How does a small protein grip a surface where oily side chains lie among lysines and the polar backbone of a strand? Burying the first is rewarded, while burying the others without partners is costly. That is the problem posed by our target, a plasmid stabilization system protein from Thermoanaerobacteraceae.

Target sequence: MKKTYKIEVSKKASKFILSQPKNQKERLLKAIYKLPEGEISPLKGYEPMQRIRVGDYRIIFEIDENQSLIRVLVIGNRGDIYKKI

Starting minibinder, 66 residues: HRKSAGERMIEAARIAAERLSLEEQLRVFKNMLKGIIPENRKNPKEFIEALSILSDAIDEAERAQQ

Here is the predicted structure of the unmutated complex.
Amino acid sequence: MKKTYKIEVSKKASKFILSQPKNQKERLLKAIYKLPEGEISPLKGYEPMQRIRVGDYRIIFEIDENQSLIRVLVIGNRGDIYKKI
Amino acid sequence: HRKSAGERMIEAARIAAERLSLEEQLRVFKNMLKGIIPENRKNPKEFIEALSILSDAIDEAERAQQ
């Protein structure tokens, strides 16, 4: 089994989750709880940031191995996510 | 009957939804997500349910302000 991380969701990401329809809030929360599992790819040019796809959503996160911590930085739709980083 | 930690979390969310102001509810929601410790990751259903209860209350309070 892989290392278990604490997860820290940023204020921006928390506000984004709150603004979504209820079924999408639950979908996003479930995806966050599974990190670092999922459809993950590096965010080229912004290492160590990584991206996970959740339907039309993108979640940008980073892993701090020294603290065993995943930081969820921003959440957005596919077309908008790069405006927020 | 005794309540589990997860059941206590859901009950606390219901109380917060019923008694806290919008500003306080937003703060609690953000704080719950600010530090999801590994122990809470073992019981995601109750944690997500508590967040959903609080989120529904926030939605209702925001609509009431419009």

All structures and binding effects here come from computation, not measurement. Each step changes the parent sequence, meaning the best design so far.

We begin with L26V+K30E, in the binder's second helix. Leu26 grazes target Leu18, and binder Lys30 grazes target Lys11 and Ser14. Does this cost us any binding?

Prediction: No, it gains a great deal, and both changes enter the parent sequence. Val26 settles against Leu18, and Glu30 against Lys11. A closer fit and relief of lysine-lysine repulsion may both help, but we cannot divide the credit.

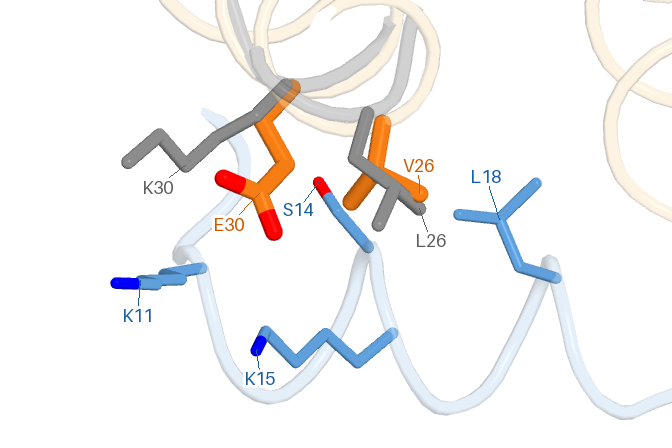
L26V+K30E, old side chains gray and new ones orange, with target Lys11, Ser14, Lys15 and Leu18 in blue. In every panel, a dashed line is a polar contact in that particular model; the description keeps to bonds found in a majority of the models.

In the fourth helix, Phe47 rests on target Tyr33, and Leu51 on target Leu29. A quick check on F47I+L51W: gain, loss, or wash?

Prediction: A large loss, so we keep neither. Ile47 still meets Tyr33, and Trp51 reaches both target residues. The contacts do not explain this; perhaps the ring at 47 is missed, or tryptophan is too bulky.

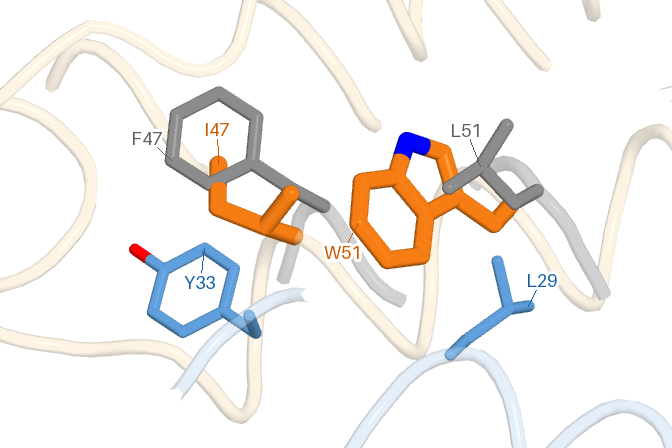
F47I+L51W beside target Leu29 and Tyr33.

What would you expect from L51F alone, replacing that same leucine on target Leu29?

Prediction: Stronger binding, probably, and L51F joins the parent sequence. Phe51 spans target Leu29 and Tyr33, while binder Pro38 picks up target Tyr5. The phenyl ring plausibly covers more hydrophobic surface than leucine can.

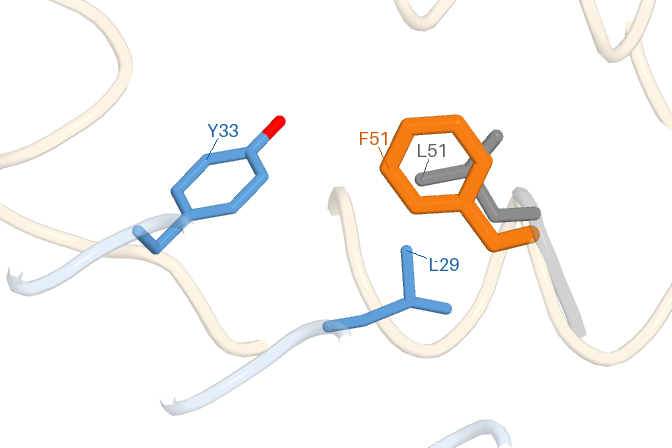
L51F with target Leu29 and Tyr33.

Binder Leu33, in the second helix, touches target Val9, Ser14 and Leu29; Ile36, in the following loop, touches target Ile7 and Tyr33. They also make backbone hydrogen bonds to Val9 and Ile7, respectively. Does L33V+I36V make a weaker binder?

Prediction: Yes, much weaker, and we discard it. Val33 loses Ser14 and the bond to Val9, and although Val36 keeps its partners, binder Phe51 leaves Tyr33. The shorter side chains may underfill the interface.

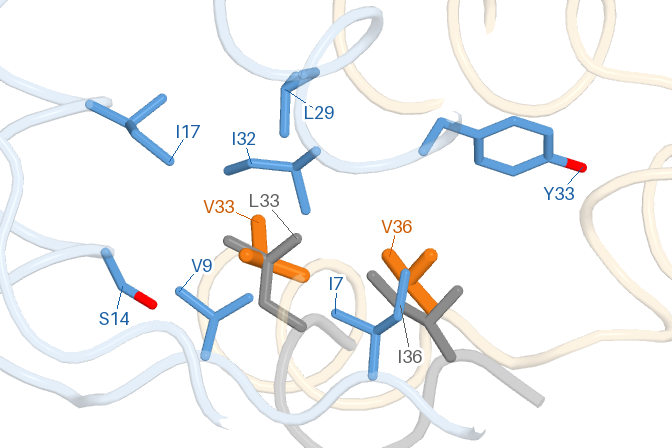
L33V+I36V near target Ile7, Val9, Ser14, Leu29 and Tyr33.

Arg41, in the binder's third helix, hydrogen-bonds to the backbone of target Tyr5, Tyr33 and Leu35 and lies against Ile7 and Tyr33. Does L33I+R41G, which also alters the leucine on target Val9, cost us anything?

Prediction: Yes, much binding is lost, so the parent sequence stands. Ile33 keeps its backbone bond but loses target Ser14, and Gly41 makes no lasting contact. Losing arginine's hydrogen bonds probably hurts, though neither change is isolated.

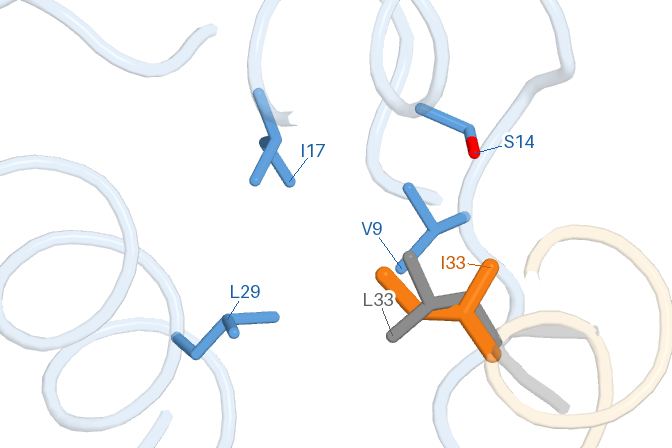
L33I among target Val9, Ser14, Ile17 and Leu29.

Binder Glu30 now sits against target Lys11 and Ser14. Is E30Q a gain, a loss, or a wash?

Prediction: A wash, and Glu30 stays. Gln30 keeps Ser14 but releases Lys11, suggesting that a negative charge is not essential here.

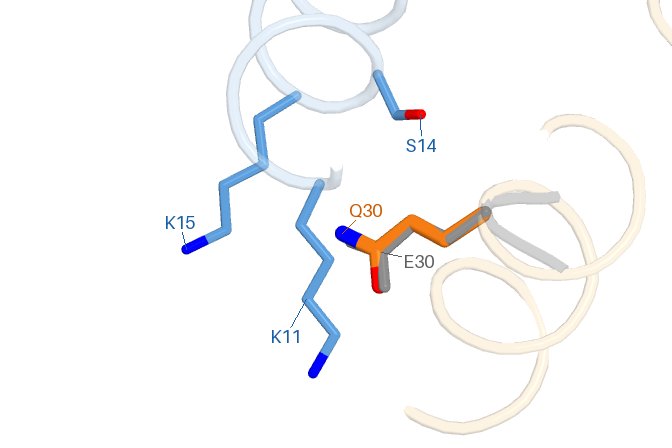
E30Q beside target Lys11, Ser14 and Lys15.

Lys34, in the second helix, only brushes the target strand from Lys6 to Val9. What would you expect from K34E?

Prediction: Roughly unchanged binding, so we keep Lys34. Glu34 skims the strand and target Lys11, apparently too loosely for charge to matter.

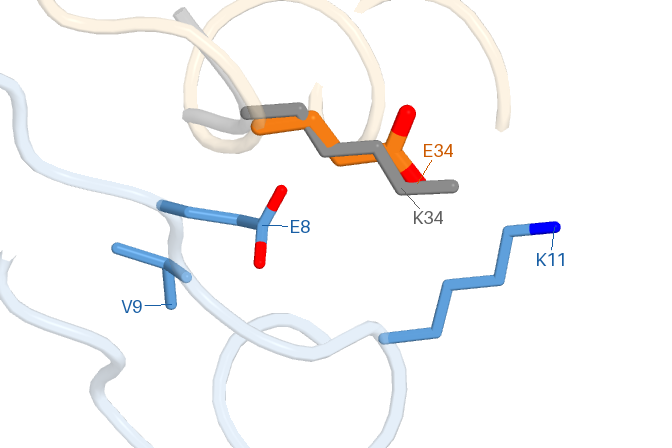
K34E near target Glu8, Val9 and Lys11.

Return to the leucine contacting target Val9, Ser14 and Leu29. Does L33V by itself weaken the binder?

Prediction: Yes, greatly, and Leu33 stays. Val33 retains Val9, backbone bond included, but loses Ser14 and Leu29, while binder Val26 slips off target Leu18. Leucine's reach seems to matter even when the backbone bond survives.

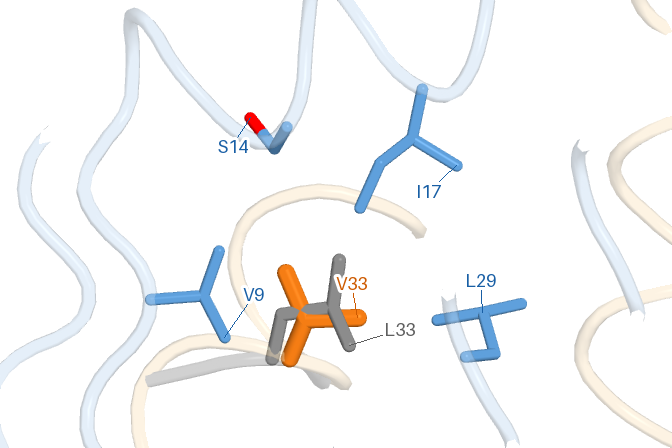
L33V with target Val9, Ser14, Ile17 and Leu29.

K34N+F51L changes the lysine skimming the target strand and the ring spanning target Leu29 and Tyr33. Is there a price in binding?

Prediction: Yes, binding drops, and we adopt neither. Asn34 remains peripheral, while Leu51 gives up Tyr33. Since this undoes the helpful L51F, position 51 is the likelier cause.

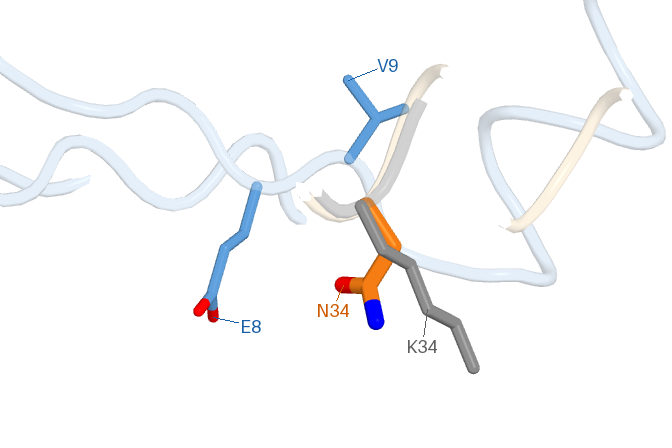
K34N beside target Glu8 and Val9.

Phe29, in the second helix, covers target Ile17 and Leu18. Your call on F29M: gain, loss, or wash?

Prediction: A large loss; Phe29 remains. Met29 holds only Leu18, and binder Phe51 trades target Tyr33 for Ile17 and Lys25. A flexible chain probably cannot support the surrounding packing as the flat ring does.

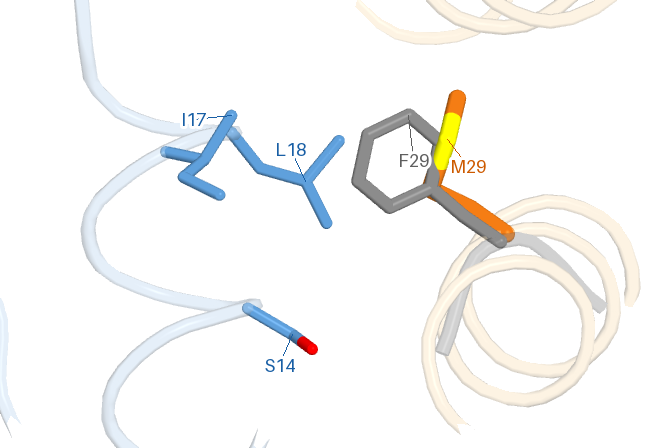
F29M with target Ser14, Ile17 and Leu18.

Binder Ile36 and Phe47 both touch target Tyr33, and Ile36 also holds target Ile7. What should happen with I36H+F47S?

Prediction: Likely far weaker binding, so we move on without it. Ser47 hydrogen-bonds to Tyr33, but His36 abandons its partners for target Glu8, and binder Pro38 loses target Thr4, Tyr5 and Lys6. The new polar bond seems poor payment for the lost packing.

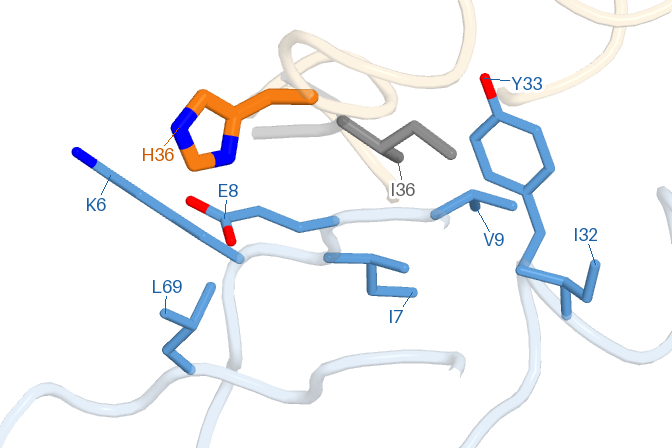
I36H near target Lys6, Ile7, Glu8 and Tyr33.

Asp56, in the fourth helix, forms a salt bridge with target Lys22. Does I36K+D56A, which also replaces the isoleucine on target Ile7 and Tyr33, weaken binding?

Prediction: Yes, severely, and it is dropped. No reliable bound arrangement emerges, so we cannot read new contacts. Either a charge among hydrophobic groups or the missing salt bridge could contribute.

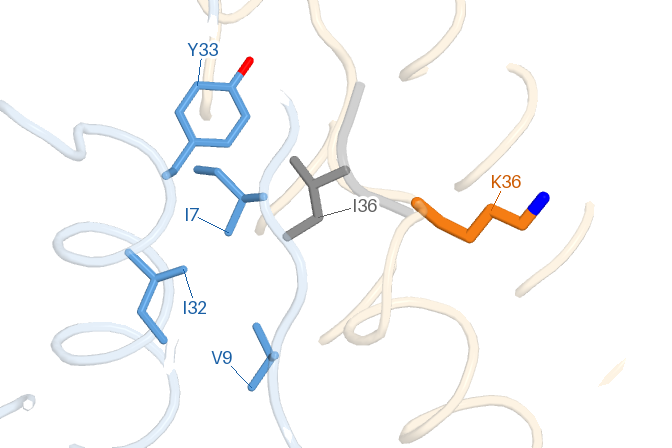
I36K with target Ile7, Val9, Ile32 and Tyr33.

Leu33 holds target Val9 through both backbone and side chain. Does L33P cost us anything?

Prediction: Yes, a great deal; we retain leucine. Pro33 touches only Val9, without the backbone bond. Proline has no amide hydrogen to donate and tends to distort helices, which may explain the damage.

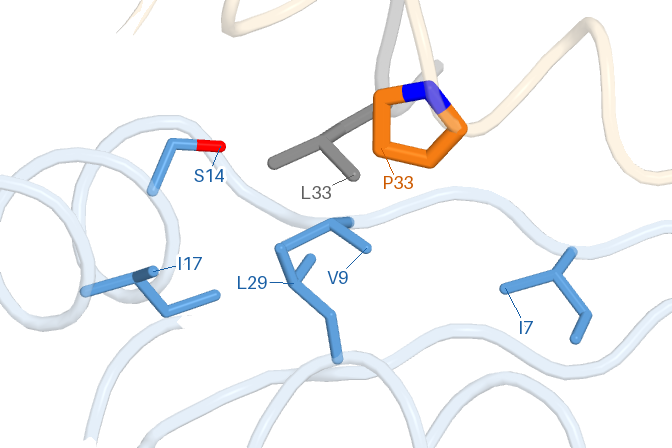
L33P among target Ile7, Val9, Ser14 and Leu29.

The binder's loop residue Ile37 has no stable target partner, whereas Phe47 leans on target Tyr33. I37S+F47L: gain, loss, or wash?

Prediction: A large loss, and neither is kept. Ser37 grazes target Lys6 and Leu47 still meets Tyr33, but binder Arg41 no longer lies against that tyrosine. The ring at 47 may organize this corner, or Ile37 may brace the binder itself.

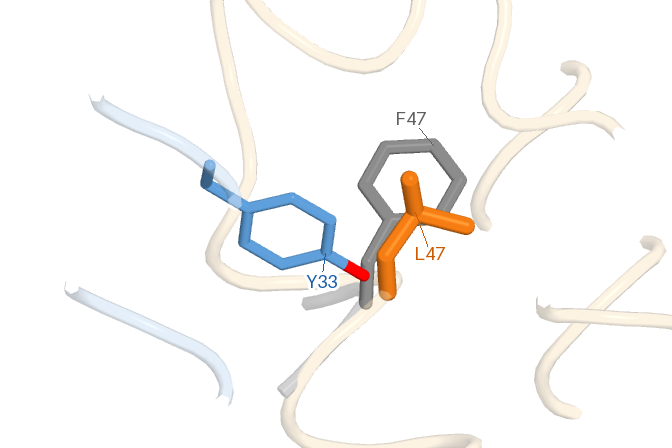
F47L beside target Tyr33.

Ser52, in the fourth helix, hydrogen-bonds to target Glu26. What would you expect of S52Y?

Prediction: Much weaker binding, probably, so serine stays. Tyr52 still bonds to Glu26, adds a bond to the backbone of target Lys22, and rests against both. These richer contacts leave the result unexplained, though crowding is possible.

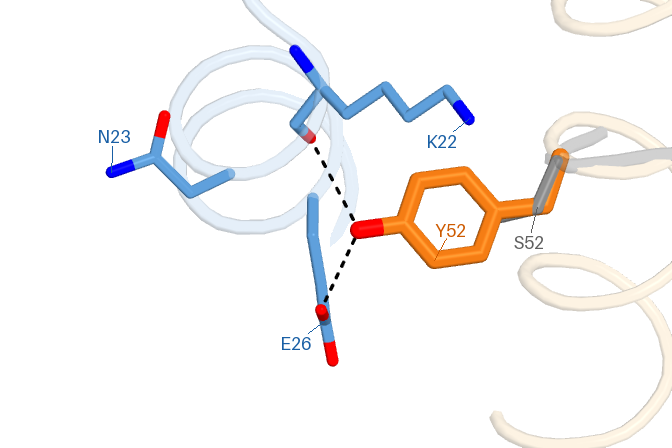
S52Y with target Lys22, Asn23 and Glu26.

Farther along that helix, Asp59 makes a salt bridge with target Lys25. Does D59Q give a weaker binder?

Prediction: No, binding is about the same, and the parent sequence stands. Gln59 hardly reaches Lys25. The bridge may be worth little because water competes for both charges.

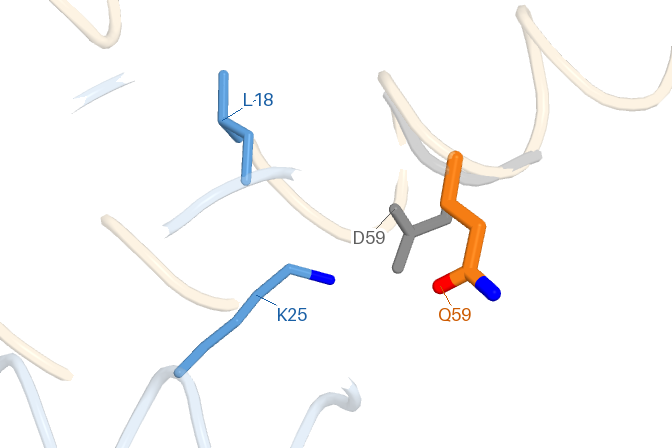
D59Q near target Leu18 and Lys25.

L33Y+F47V enlarges the leucine on target Val9, Ser14 and Leu29 and shrinks the phenylalanine on target Tyr33. Does it cost us binding?

Prediction: Yes, heavily, and we set it aside. The binder's new tyrosine exchanges Ser14 for target Ile17, Val47 loses steady contact, and Ile36 loses its backbone bond to target Ile7. Crowding at one position, a gap at the other, or both could be responsible.

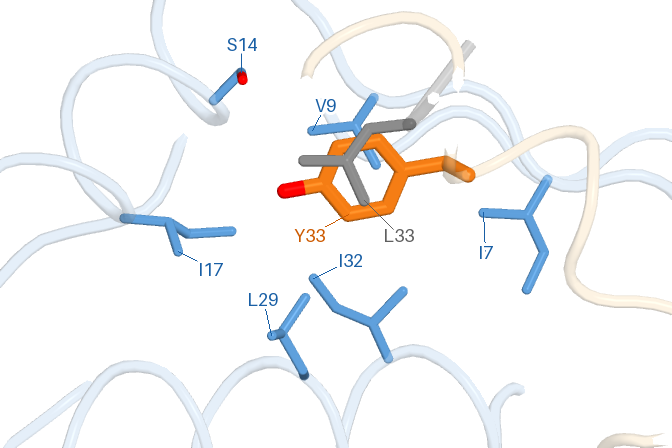
L33Y among target Ile7, Val9, Ile17 and Leu29.

Now take I36V alone, trimming a carbon from the side chain on target Ile7 and Tyr33. Gain, loss, or wash?

Prediction: A large loss, so Ile36 stays. Val36 keeps the same partners and backbone bond, yet binder Phe51 loses Tyr33. That carbon may help hold the cluster around the tyrosine together.

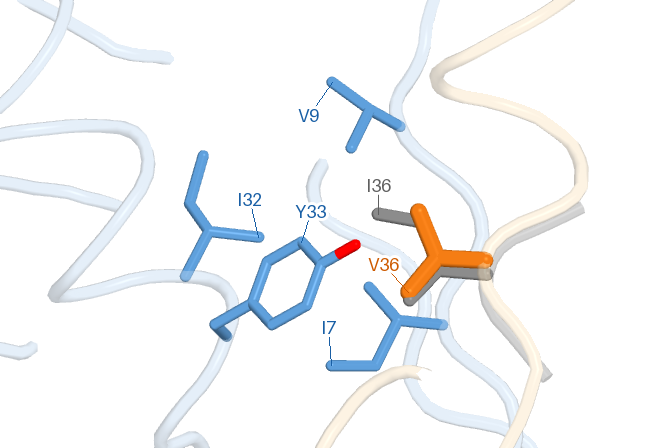
I36V with target Ile7, Val9, Ile32 and Tyr33.

Ser55, in the fourth helix, lightly touches target Leu18 and Lys25. What do you expect from S55Q?

Prediction: Likely much weaker binding, and we keep serine. Gln55 presses against Lys25, while binder Ser52 loses its hydrogen bond to target Glu26. The longer side chain may nudge the helix out of place.

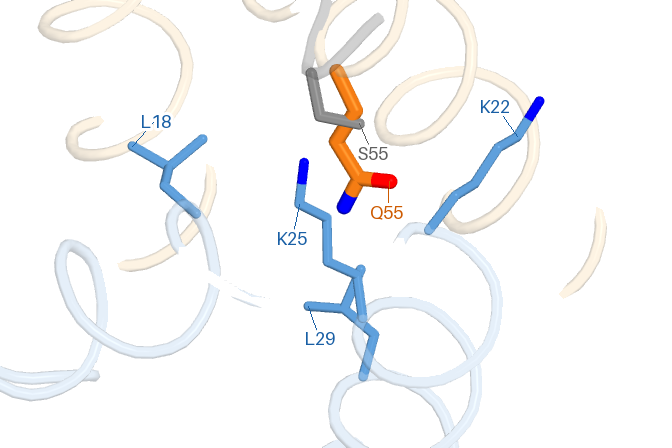
S55Q near target Leu18, Lys22, Lys25 and Leu29.

The best design therefore carries L26V+K30E+L51F. It is predicted to bind far better than the start, with a confidently modelled interface.

Final sequence: HRKSAGERMIEAARIAAERLSLEEQVRVFENMLKGIIPENRKNPKEFIEAFSILSDAIDEAERAQQ

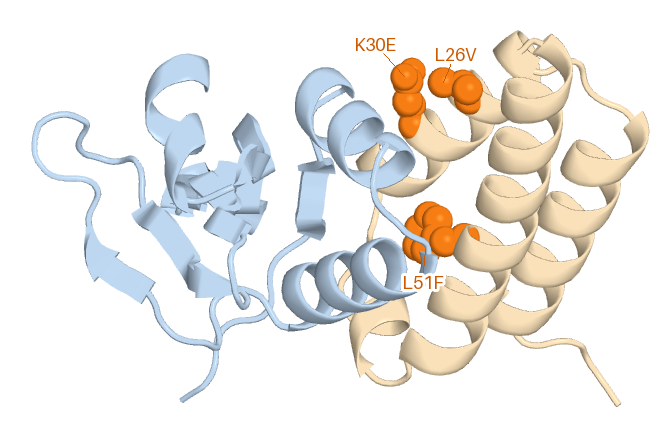
The whole final complex, target pale blue and binder pale orange, with the side chains changed by L26V+K30E+L51F as orange spheres.

So what does this target want? The predictions favor closely fitted hydrophobic side chains. Binder Leu33 and Ile36 cover target Val9 and Ile7 while bonding to their backbone, and neither tolerates shortening to valine. Phe29 covers target Ile17 and Leu18, with Val26 alongside, and Phe51 bridges target Leu29 and Tyr33. Binder Phe47 and Arg41 also look worth keeping around that tyrosine, although the evidence comes only from paired changes.

Around this core, the predictions favor small serines at binder positions 52 and 55, accept glutamate or glutamine at 30, and are largely indifferent to the charge changes tried at 34 and 59. They argue against shrinking the core residues, making them polar, placing proline at 33, or adding bulk merely because it adds contacts.